# Recognition of a cyclic nucleotide-binding domain by an antibody Fv

The target is a cyclic nucleotide-binding domain-containing protein from Alphaproteobacteria.

Target sequence: MNTTLEMMEKIPFFSGFSHEEKKLLAVSDRSFVRFKDGEVIIQQGDFENSAVFIILTGSASVRKEEYHNHIIDYIETGSIVGEAAFLVNGRSRMASIIADGVVETFTLDRNTLEQFDCALQLKITRKLAEIIVERLDKMHGAMAALID

Starting Fv, numbered sequentially along each chain (H: heavy, L: light; target residues take no prefix): VH: DVQLQESGPSLVKPSQTLSLTCSVTGDFASDKSWSWIRKFPGNRLEYMGYVKYDGRTYYNPSLKSRISITRDTSKNQYYLDLNSVTTEDTATYYCANKRLYYWGQGTLVTVSA VL: DIVLTQSPATLSVTPGNSVSLSCRASQSVGDELHWYQQKSHESPRLLIKYASKLQSGIPSRFSGSGSGTDFTLSINSVETEDFGMYFCQQDFYFPLTFGGGTKLEIK

This is the structural model for those sequences.
């Protein structure tokens, strides 16, 4: 039990996982990555990095090439990024995510996911699907507001 | 602005290795990523793969282990090697940046006995 | 691999008339569909990014629309310099793939 598990306890994504499940997720040192200010967490257009990231501490900015790499959104502690390429094989990264100050993340790639038993894989995948549904609902609300 | 120029032989015999060089000039960072694309007779385009600034490569599975893309950052040059060519590899070969905004002129390579 | 089907294969038009070129993807590519022009003995020239974003230096008579699986390149009042090949390209999934092209020729 250390700082890593303490950080996970504060993050909503992990709230539905048992203590033992969180310990399994925390086993690999490769699952926790620190980024310096200005470092690229996700590069738009990449295919090789299929990892999903959960922001444990710090914040990041979202940038897209089609908007001249200006900041179009901000990512706060507790947020999840990169799930599309993690869930869907072969998908490109649709935006760049740049660390704003020091950022600590939990990261999971598909190869690591496949090493867990089926029950844990399902739970992780379902949590990610719930987040996608929440984002879709937000987008539908924003689109409905534009129609009036 | 970025400019790209392909160079290499225009004729290669079957079973040999097709080797091309892409020379990149202009305002760019040495850690940019670069692609190779080819256009077959009949206007079919095929994306071959790319190399990242750190030397990692990503290849179209259709080319399997026949393809190698490498770089020499001191010369701002990127290289394509395609092994064990057949007449079906006859095409115009282009280098481009990874996102395909900037293309070279292309070089026709004919594979013939 | 994502298959991009362009239609028609050839489109004959009198200068001054307007045309539309179709690109259909075998599955959704979001808005990551791009359009290129290639004239004889030239390299491809990017016209439109992200389905509808006209590139700097491209005449405003070019426009793009669509999302998901169905995309259209439109040319309003075709000029003689517009004749050549047009390709769509996706980079939503690896490997990047191209359509078979539409040849725009003088009627």

All structures and binding outcomes described here come from computation, not from measurement.

## Trial 1: L:F94L

The mutation L:F94L, in CDR-L3, is predicted to weaken binding greatly. The original phenylalanine rests against target F47, while its backbone hydrogen-bonds to that of G90. With leucine there, the Fv cannot be placed reliably on the target.

Leucine is also hydrophobic and offers the same backbone, so the likely loss is the broad aromatic face, which suits F47 and may hold the loop in register with G90. The starting Fv remains the working design.

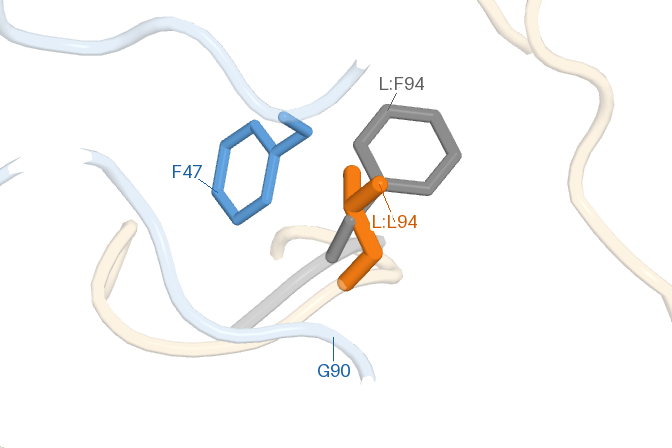
L:F94L beside target F47 and G90, with the old side chain in gray, the new one in orange and target residues in blue. Each close-up shows one of several predicted models, with close polar atoms joined by dashes; only those that persist from model to model count as bonds in the text.

## Trial 2: H:R99E/L:L96F

Together, H:R99E/L:L96F are predicted to weaken binding severely, and neither is kept. In the working design, H:R99 of CDR-H3 forms a salt bridge with target E65, and L:L96 of CDR-L3 lies against F47. The variant has no dependable binding geometry.

Reversing the charge would set one carboxylate against another, and phenylalanine might crowd F47. Either could be responsible, as the trial does not separate them.

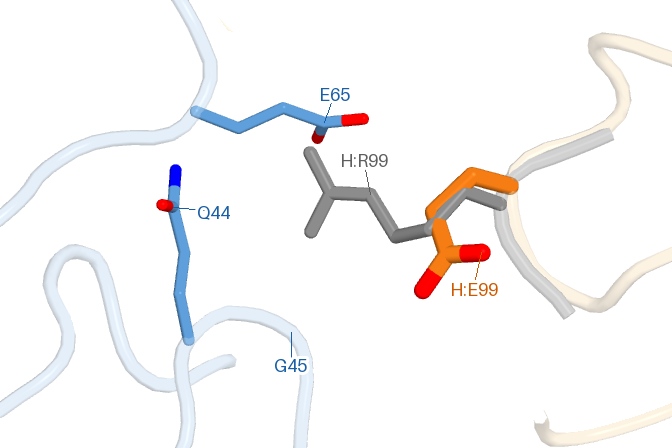
H:R99E, overlaid on the earlier design's pose, with target Q44, G45 and E65.

## Trial 3: L:D91S

Predicted binding strengthens with L:D91S. This CDR-L3 residue hydrogen-bonds to target S92 through its backbone both before and after, so the contacts do not explain the gain. One possibility is that a small, neutral serine costs less to withdraw from water than a charged aspartate. The mutation enters the working design.

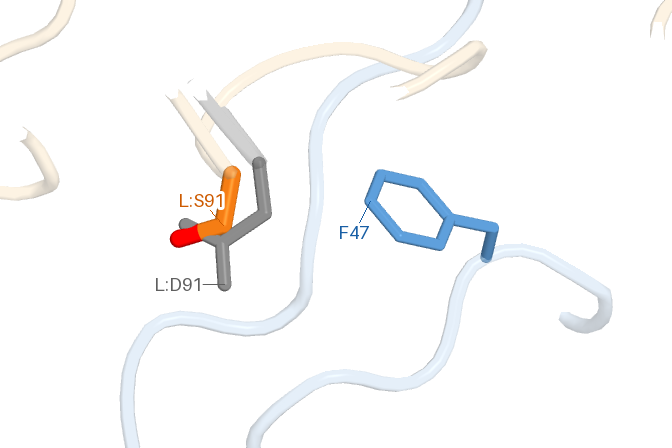
L:D91S with target F47.

## Trial 4: H:Y101W/L:Y93N

The pair H:Y101W/L:Y93N is predicted to weaken binding sharply. H:Y101, in CDR-H3, touches target E65 and hydrogen-bonds to it, while L:Y93, in CDR-L3, lies along the loop bearing V88 and R91. No trustworthy complex emerges once both are replaced.

Tryptophan adds bulk and removes the hydroxyl, and asparagine is probably too small to cover the surface that tyrosine does. How the damage divides between them is unknown, and both are dropped.

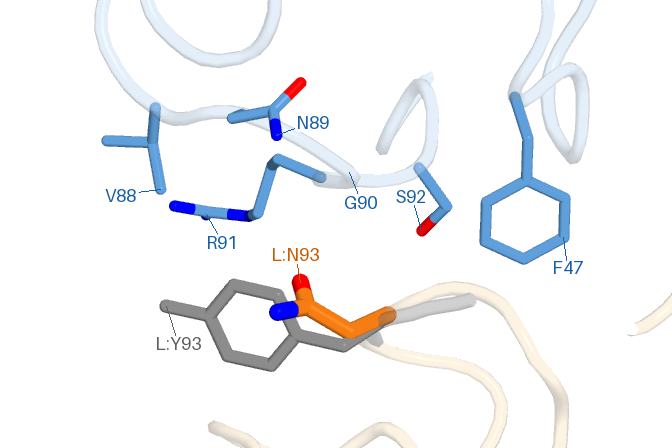
L:Y93N with target F47 and the segment from V88 to S92.

## Trial 5: H:K98F/H:Y101D

Two CDR-H3 mutations, H:K98F/H:Y101D, are predicted to strengthen binding greatly. The lysine forms a salt bridge with target D46 and a hydrogen bond to the G45 backbone; phenylalanine instead lies against Q43 and G45. D46 finds other partners in CDR-H2, hydrogen-bonding with H:Y50 and touching H:K52. H:Y50 also gains a bond to the E48 backbone.

There are apparent costs. H:D101 trades the tyrosine's contacts for a negative charge near E65. H:R99 loses its packing against E65 and its bond to the Q44 backbone, and L:E32 loses a bond to S92. The new ring packing and the rearrangement around D46 plausibly outweigh these losses, although neither mutation can be credited alone. Both are carried forward.

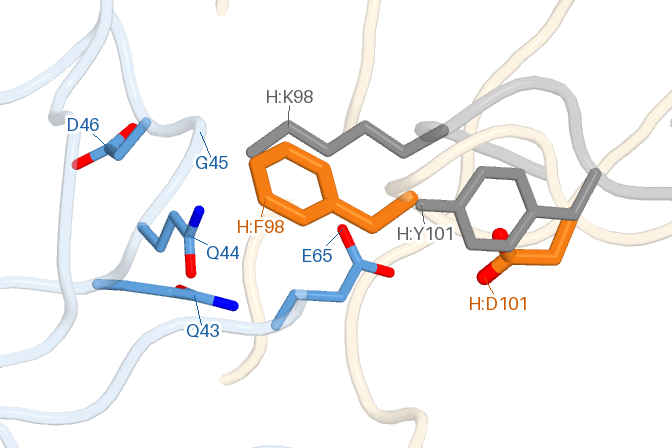
H:K98F/H:Y101D with target Q43, Q44, G45, D46 and E65.

## Trial 6: H:Y50H

With H:Y50H, binding is predicted to weaken drastically. In the working design, this CDR-H2 tyrosine hydrogen-bonds to target D46 and to the backbone of F47 and E48. The histidine variant finds no well-defined position on the target.

Histidine is also aromatic and polar, but it is shorter and probably cannot reach the place occupied by the tyrosine hydroxyl. The tyrosine stays.

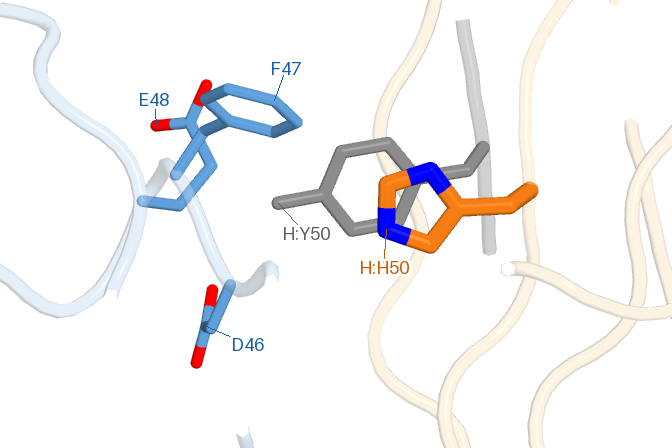
H:Y50H with target D46, F47 and E48.

## Trial 7: L:Y50E

In CDR-L2, L:Y50E is predicted to weaken binding by a wide margin. The tyrosine hydrogen-bonds to target Q44 and E65 and leans on E66, whereas the variant's placement is too uncertain to assign contacts.

A neutral hydrogen-bond donor suits this acidic patch. Glutamate would remove both donor and ring and bring its own negative charge, which is the likely explanation. The working design is unchanged.

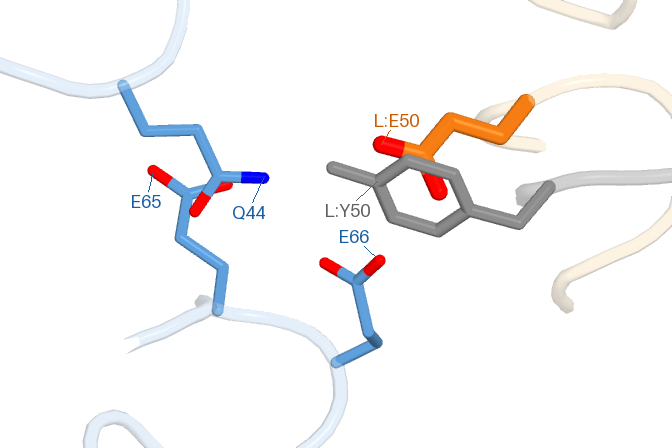
L:Y50E with target Q44, E65 and E66.

## Trial 8: H:Y50R/L:K49Q/L:L96F

A large weakening of binding is predicted for H:Y50R/L:K49Q/L:L96F. Beforehand, H:Y50 bonds to the target loop from D46 to E48, the framework residue L:K49 forms a salt bridge with E65, and L:L96 touches F47. Afterwards, no reliable complex is found.

Arginine complements the loop's charge but may not reproduce the tyrosine's geometry, and glutamine cannot form a salt bridge. L:L96F again comes with other mutations, so its own effect is unresolved. None is adopted.

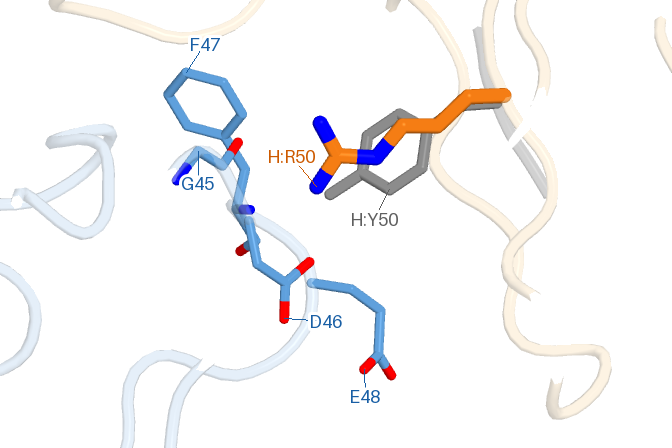
H:Y50R, overlaid on the earlier design's pose, with target G45, D46, F47 and E48.

## Trial 9: H:S33Q

H:S33Q leaves predicted binding essentially unchanged. Serine at this CDR-H1 position only grazes target Q43, and the longer glutamine does no more. H:F98 loses its contact with Q43 at little apparent cost, which suggests that Q43 is peripheral. The working design keeps serine.

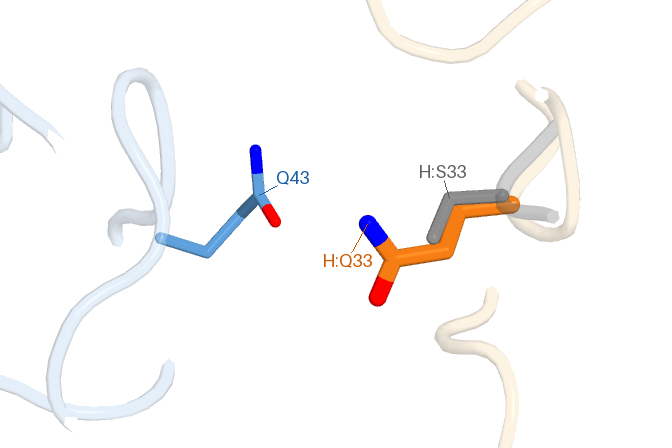
H:S33Q with target Q43.

## Trial 10: L:E32P

The CDR-L1 mutation L:E32P is predicted to weaken binding. Glutamate makes only glancing contact with target S92 and M94, whereas proline settles against M94, and H:R99 regains its packing against E65.

Across the interface, however, H:Y50 loses its hydrogen bond to D46, H:K52 its packing against D46, and H:R56 its packing against E48. Proline's constrained backbone may shift how the Fv sits, buying a local contact at the expense of CDR-H2. It is not retained.

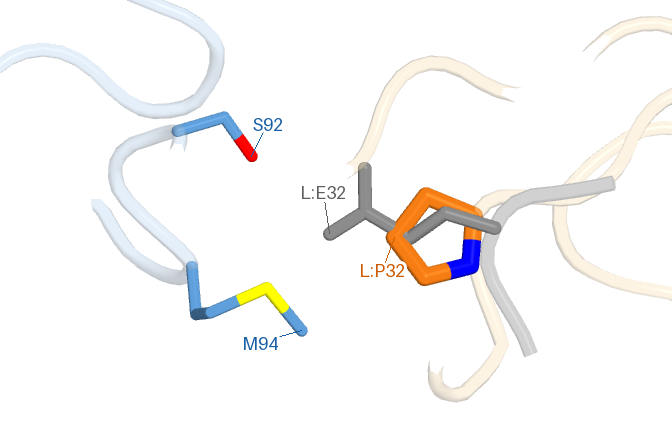
L:E32P with target S92 and M94.

## Trial 11: L:Y50N/L:F92Y/L:Y93S

Binding is predicted to weaken greatly with L:Y50N/L:F92Y/L:Y93S. In the working design, L:Y50 engages target Q44, E65 and E66. L:F92 and L:Y93 both rest against R91, and the L:F92 backbone bonds to S92. The variant yields no credible bound arrangement.

Replacing L:Y50 and L:Y93 with small polar residues echoes trials 7 and 4 and suggests that these tyrosines matter, although the added hydroxyl at L:92 could also contribute. The set is discarded.

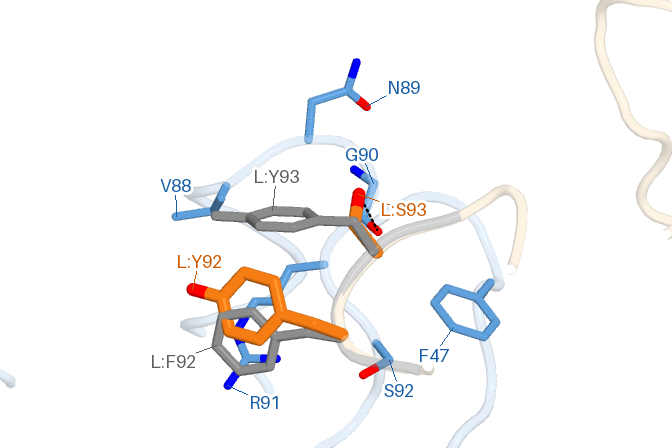
L:F92Y/L:Y93S with target F47 and the segment from V88 to S92.

## Trial 12: H:Y53I/L:F94W

Predicted binding holds about level with H:Y53I/L:F94W. H:Y53, in CDR-H2, only brushes target V40 and Q43, and isoleucine makes no lasting contact. Tryptophan at L:94 preserves the F47 packing and the backbone bond to G90, and also lies against G90. Elsewhere, L:E32 regains its bond to S92, while packing is lost between H:K52 and D46 and between H:F98 and Q43.

Set beside the leucine of trial 1, this suggests that L:94 needs an aromatic ring but has room for a larger one. Neither mutation is carried forward.

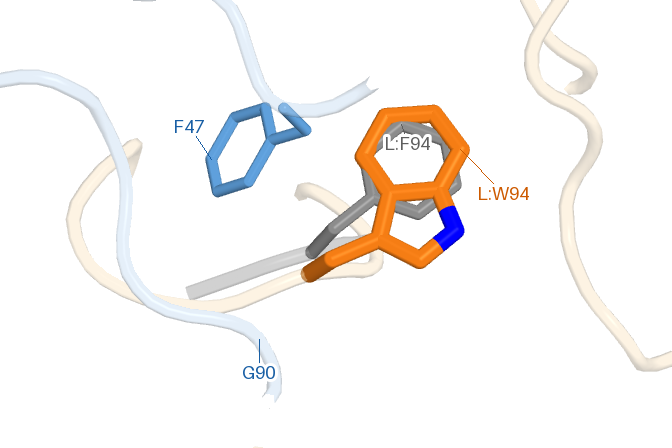
L:F94W with target F47 and G90.

## Trial 13: H:D101I/L:S91T/L:Y93W

The combination H:D101I/L:S91T/L:Y93W is predicted to weaken binding severely. Isoleucine removes the like charge near target E65 but scarcely reaches that residue. Threonine loses the backbone bond to S92, and tryptophan leaves R91 for faint contact with F47 and G90. Between them, L:F92 loses its backbone pairing with S92.

H:S33 gains a hydrogen bond to Q43 and H:Y53 engages V40, but H:K52 and H:R56 no longer pack against E48. The branched threonine or the bulky tryptophan may push CDR-L3 out of register, a loss that the new contacts do not seem to offset. The working design stands.

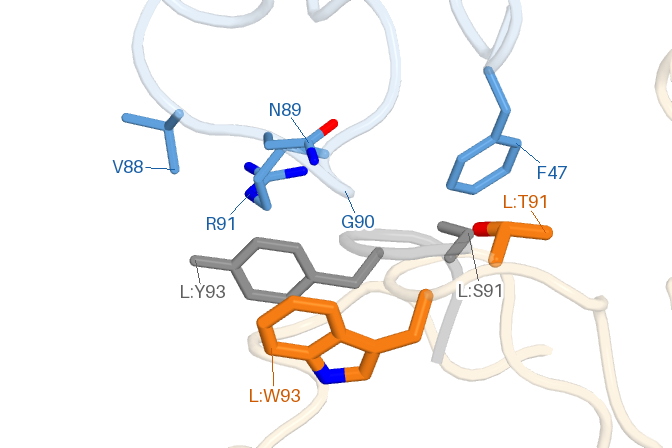
L:S91T/L:Y93W with target F47, V88, N89, G90 and R91.

## Trial 14: H:Y58V/L:G30I/L:F92L

The combination H:Y58V/L:G30I/L:F92L is predicted to strengthen binding. Valine at H:58 keeps the tyrosine's contacts with target F47 and E48. Isoleucine at L:30 reaches M94, where glycine has no stable contact. Leucine at L:92 also touches M94 and retains both the R91 packing and the backbone pairing with S92, though it gives up a further bond to that serine.

L:Y93 gains a hydrogen bond to R91, while H:K52 loses packing against D46 and H:F98 against Q43. Covering the methionine with aliphatic side chains is a plausible source of the gain, but no mutation is tested alone. All three join the working design.

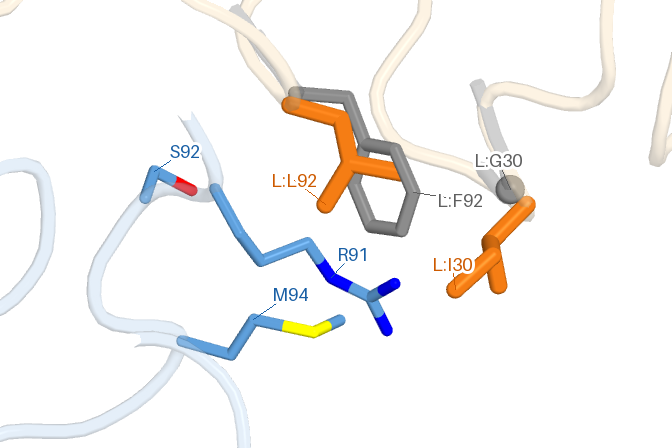
L:G30I/L:F92L with target R91, S92 and M94.

## Trial 15: H:D54N

No appreciable change in binding is predicted for H:D54N. Neither aspartate nor asparagine at this CDR-H2 position makes persistent contact with the target, so the charge probably lies too far away to matter. Aspartate is kept.

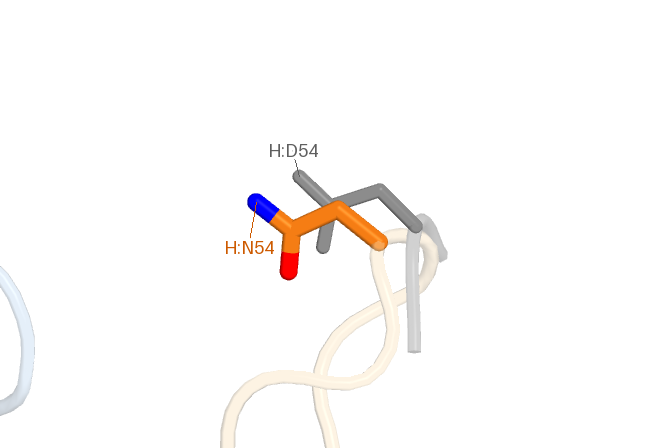
H:D54N, with no target residue near enough to be drawn.

## What the target wants from a binder

The best design is that of trial 14, which carries H:Y58V/H:K98F/H:Y101D/L:G30I/L:D91S/L:F92L and is predicted to bind far more strongly than the starting Fv.

Final Fv: VH: DVQLQESGPSLVKPSQTLSLTCSVTGDFASDKSWSWIRKFPGNRLEYMGYVKYDGRTVYNPSLKSRISITRDTSKNQYYLDLNSVTTEDTATYYCANFRLDYWGQGTLVTVSA VL: DIVLTQSPATLSVTPGNSVSLSCRASQSVIDELHWYQQKSHESPRLLIKYASKLQSGIPSRFSGSGSGTDFTLSINSVETEDFGMYFCQQSLYFPLTFGGGTKLEIK

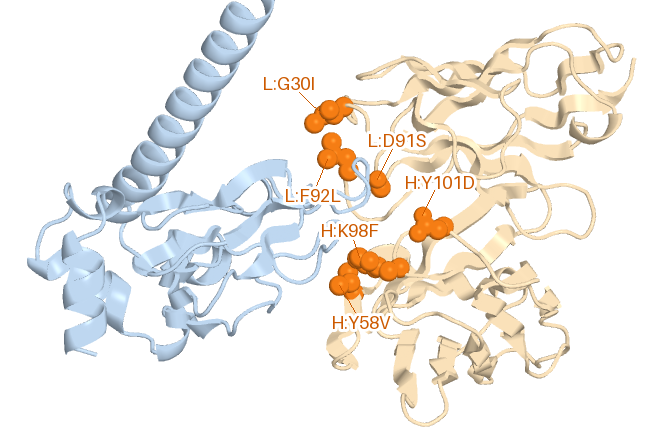
The final complex, with the target in pale blue, the binder in pale orange and side chains that differ from the start as orange spheres.

On the target's acidic loops, the predictions favor tyrosine donors flanked by positive charges. H:Y50 bonds to the segment from D46 to E48, supported by salt bridges from H:K52 and H:R56. L:Y50 bonds to Q44 and E65, with H:R99 and L:K49 also pairing with E65. H:F98, against G45, is favored together with H:D101, even though H:D101 and L:D31 remain near like charges at E65 and E66.

Around F47 and the stretch from G90 to M94, the predictions favor backbone pairing surrounded by close packing. That means a small neutral residue at L:91, tyrosine at L:93 against R91, and an aromatic ring at L:94 joining L:L96 against F47. Aliphatic residues at L:30 and L:92, covering M94, are favored as a set with H:V58.

The predictions argue against histidine at H:50, glutamate at L:50, leucine at L:94 and proline at L:32. Less directly, they discourage reversing the charge at H:99 and any combination that disturbs the CDR-L3 backbone bonds to S92. The mutations tried at the peripheral positions H:33, H:53 and H:54 offer no predicted benefit.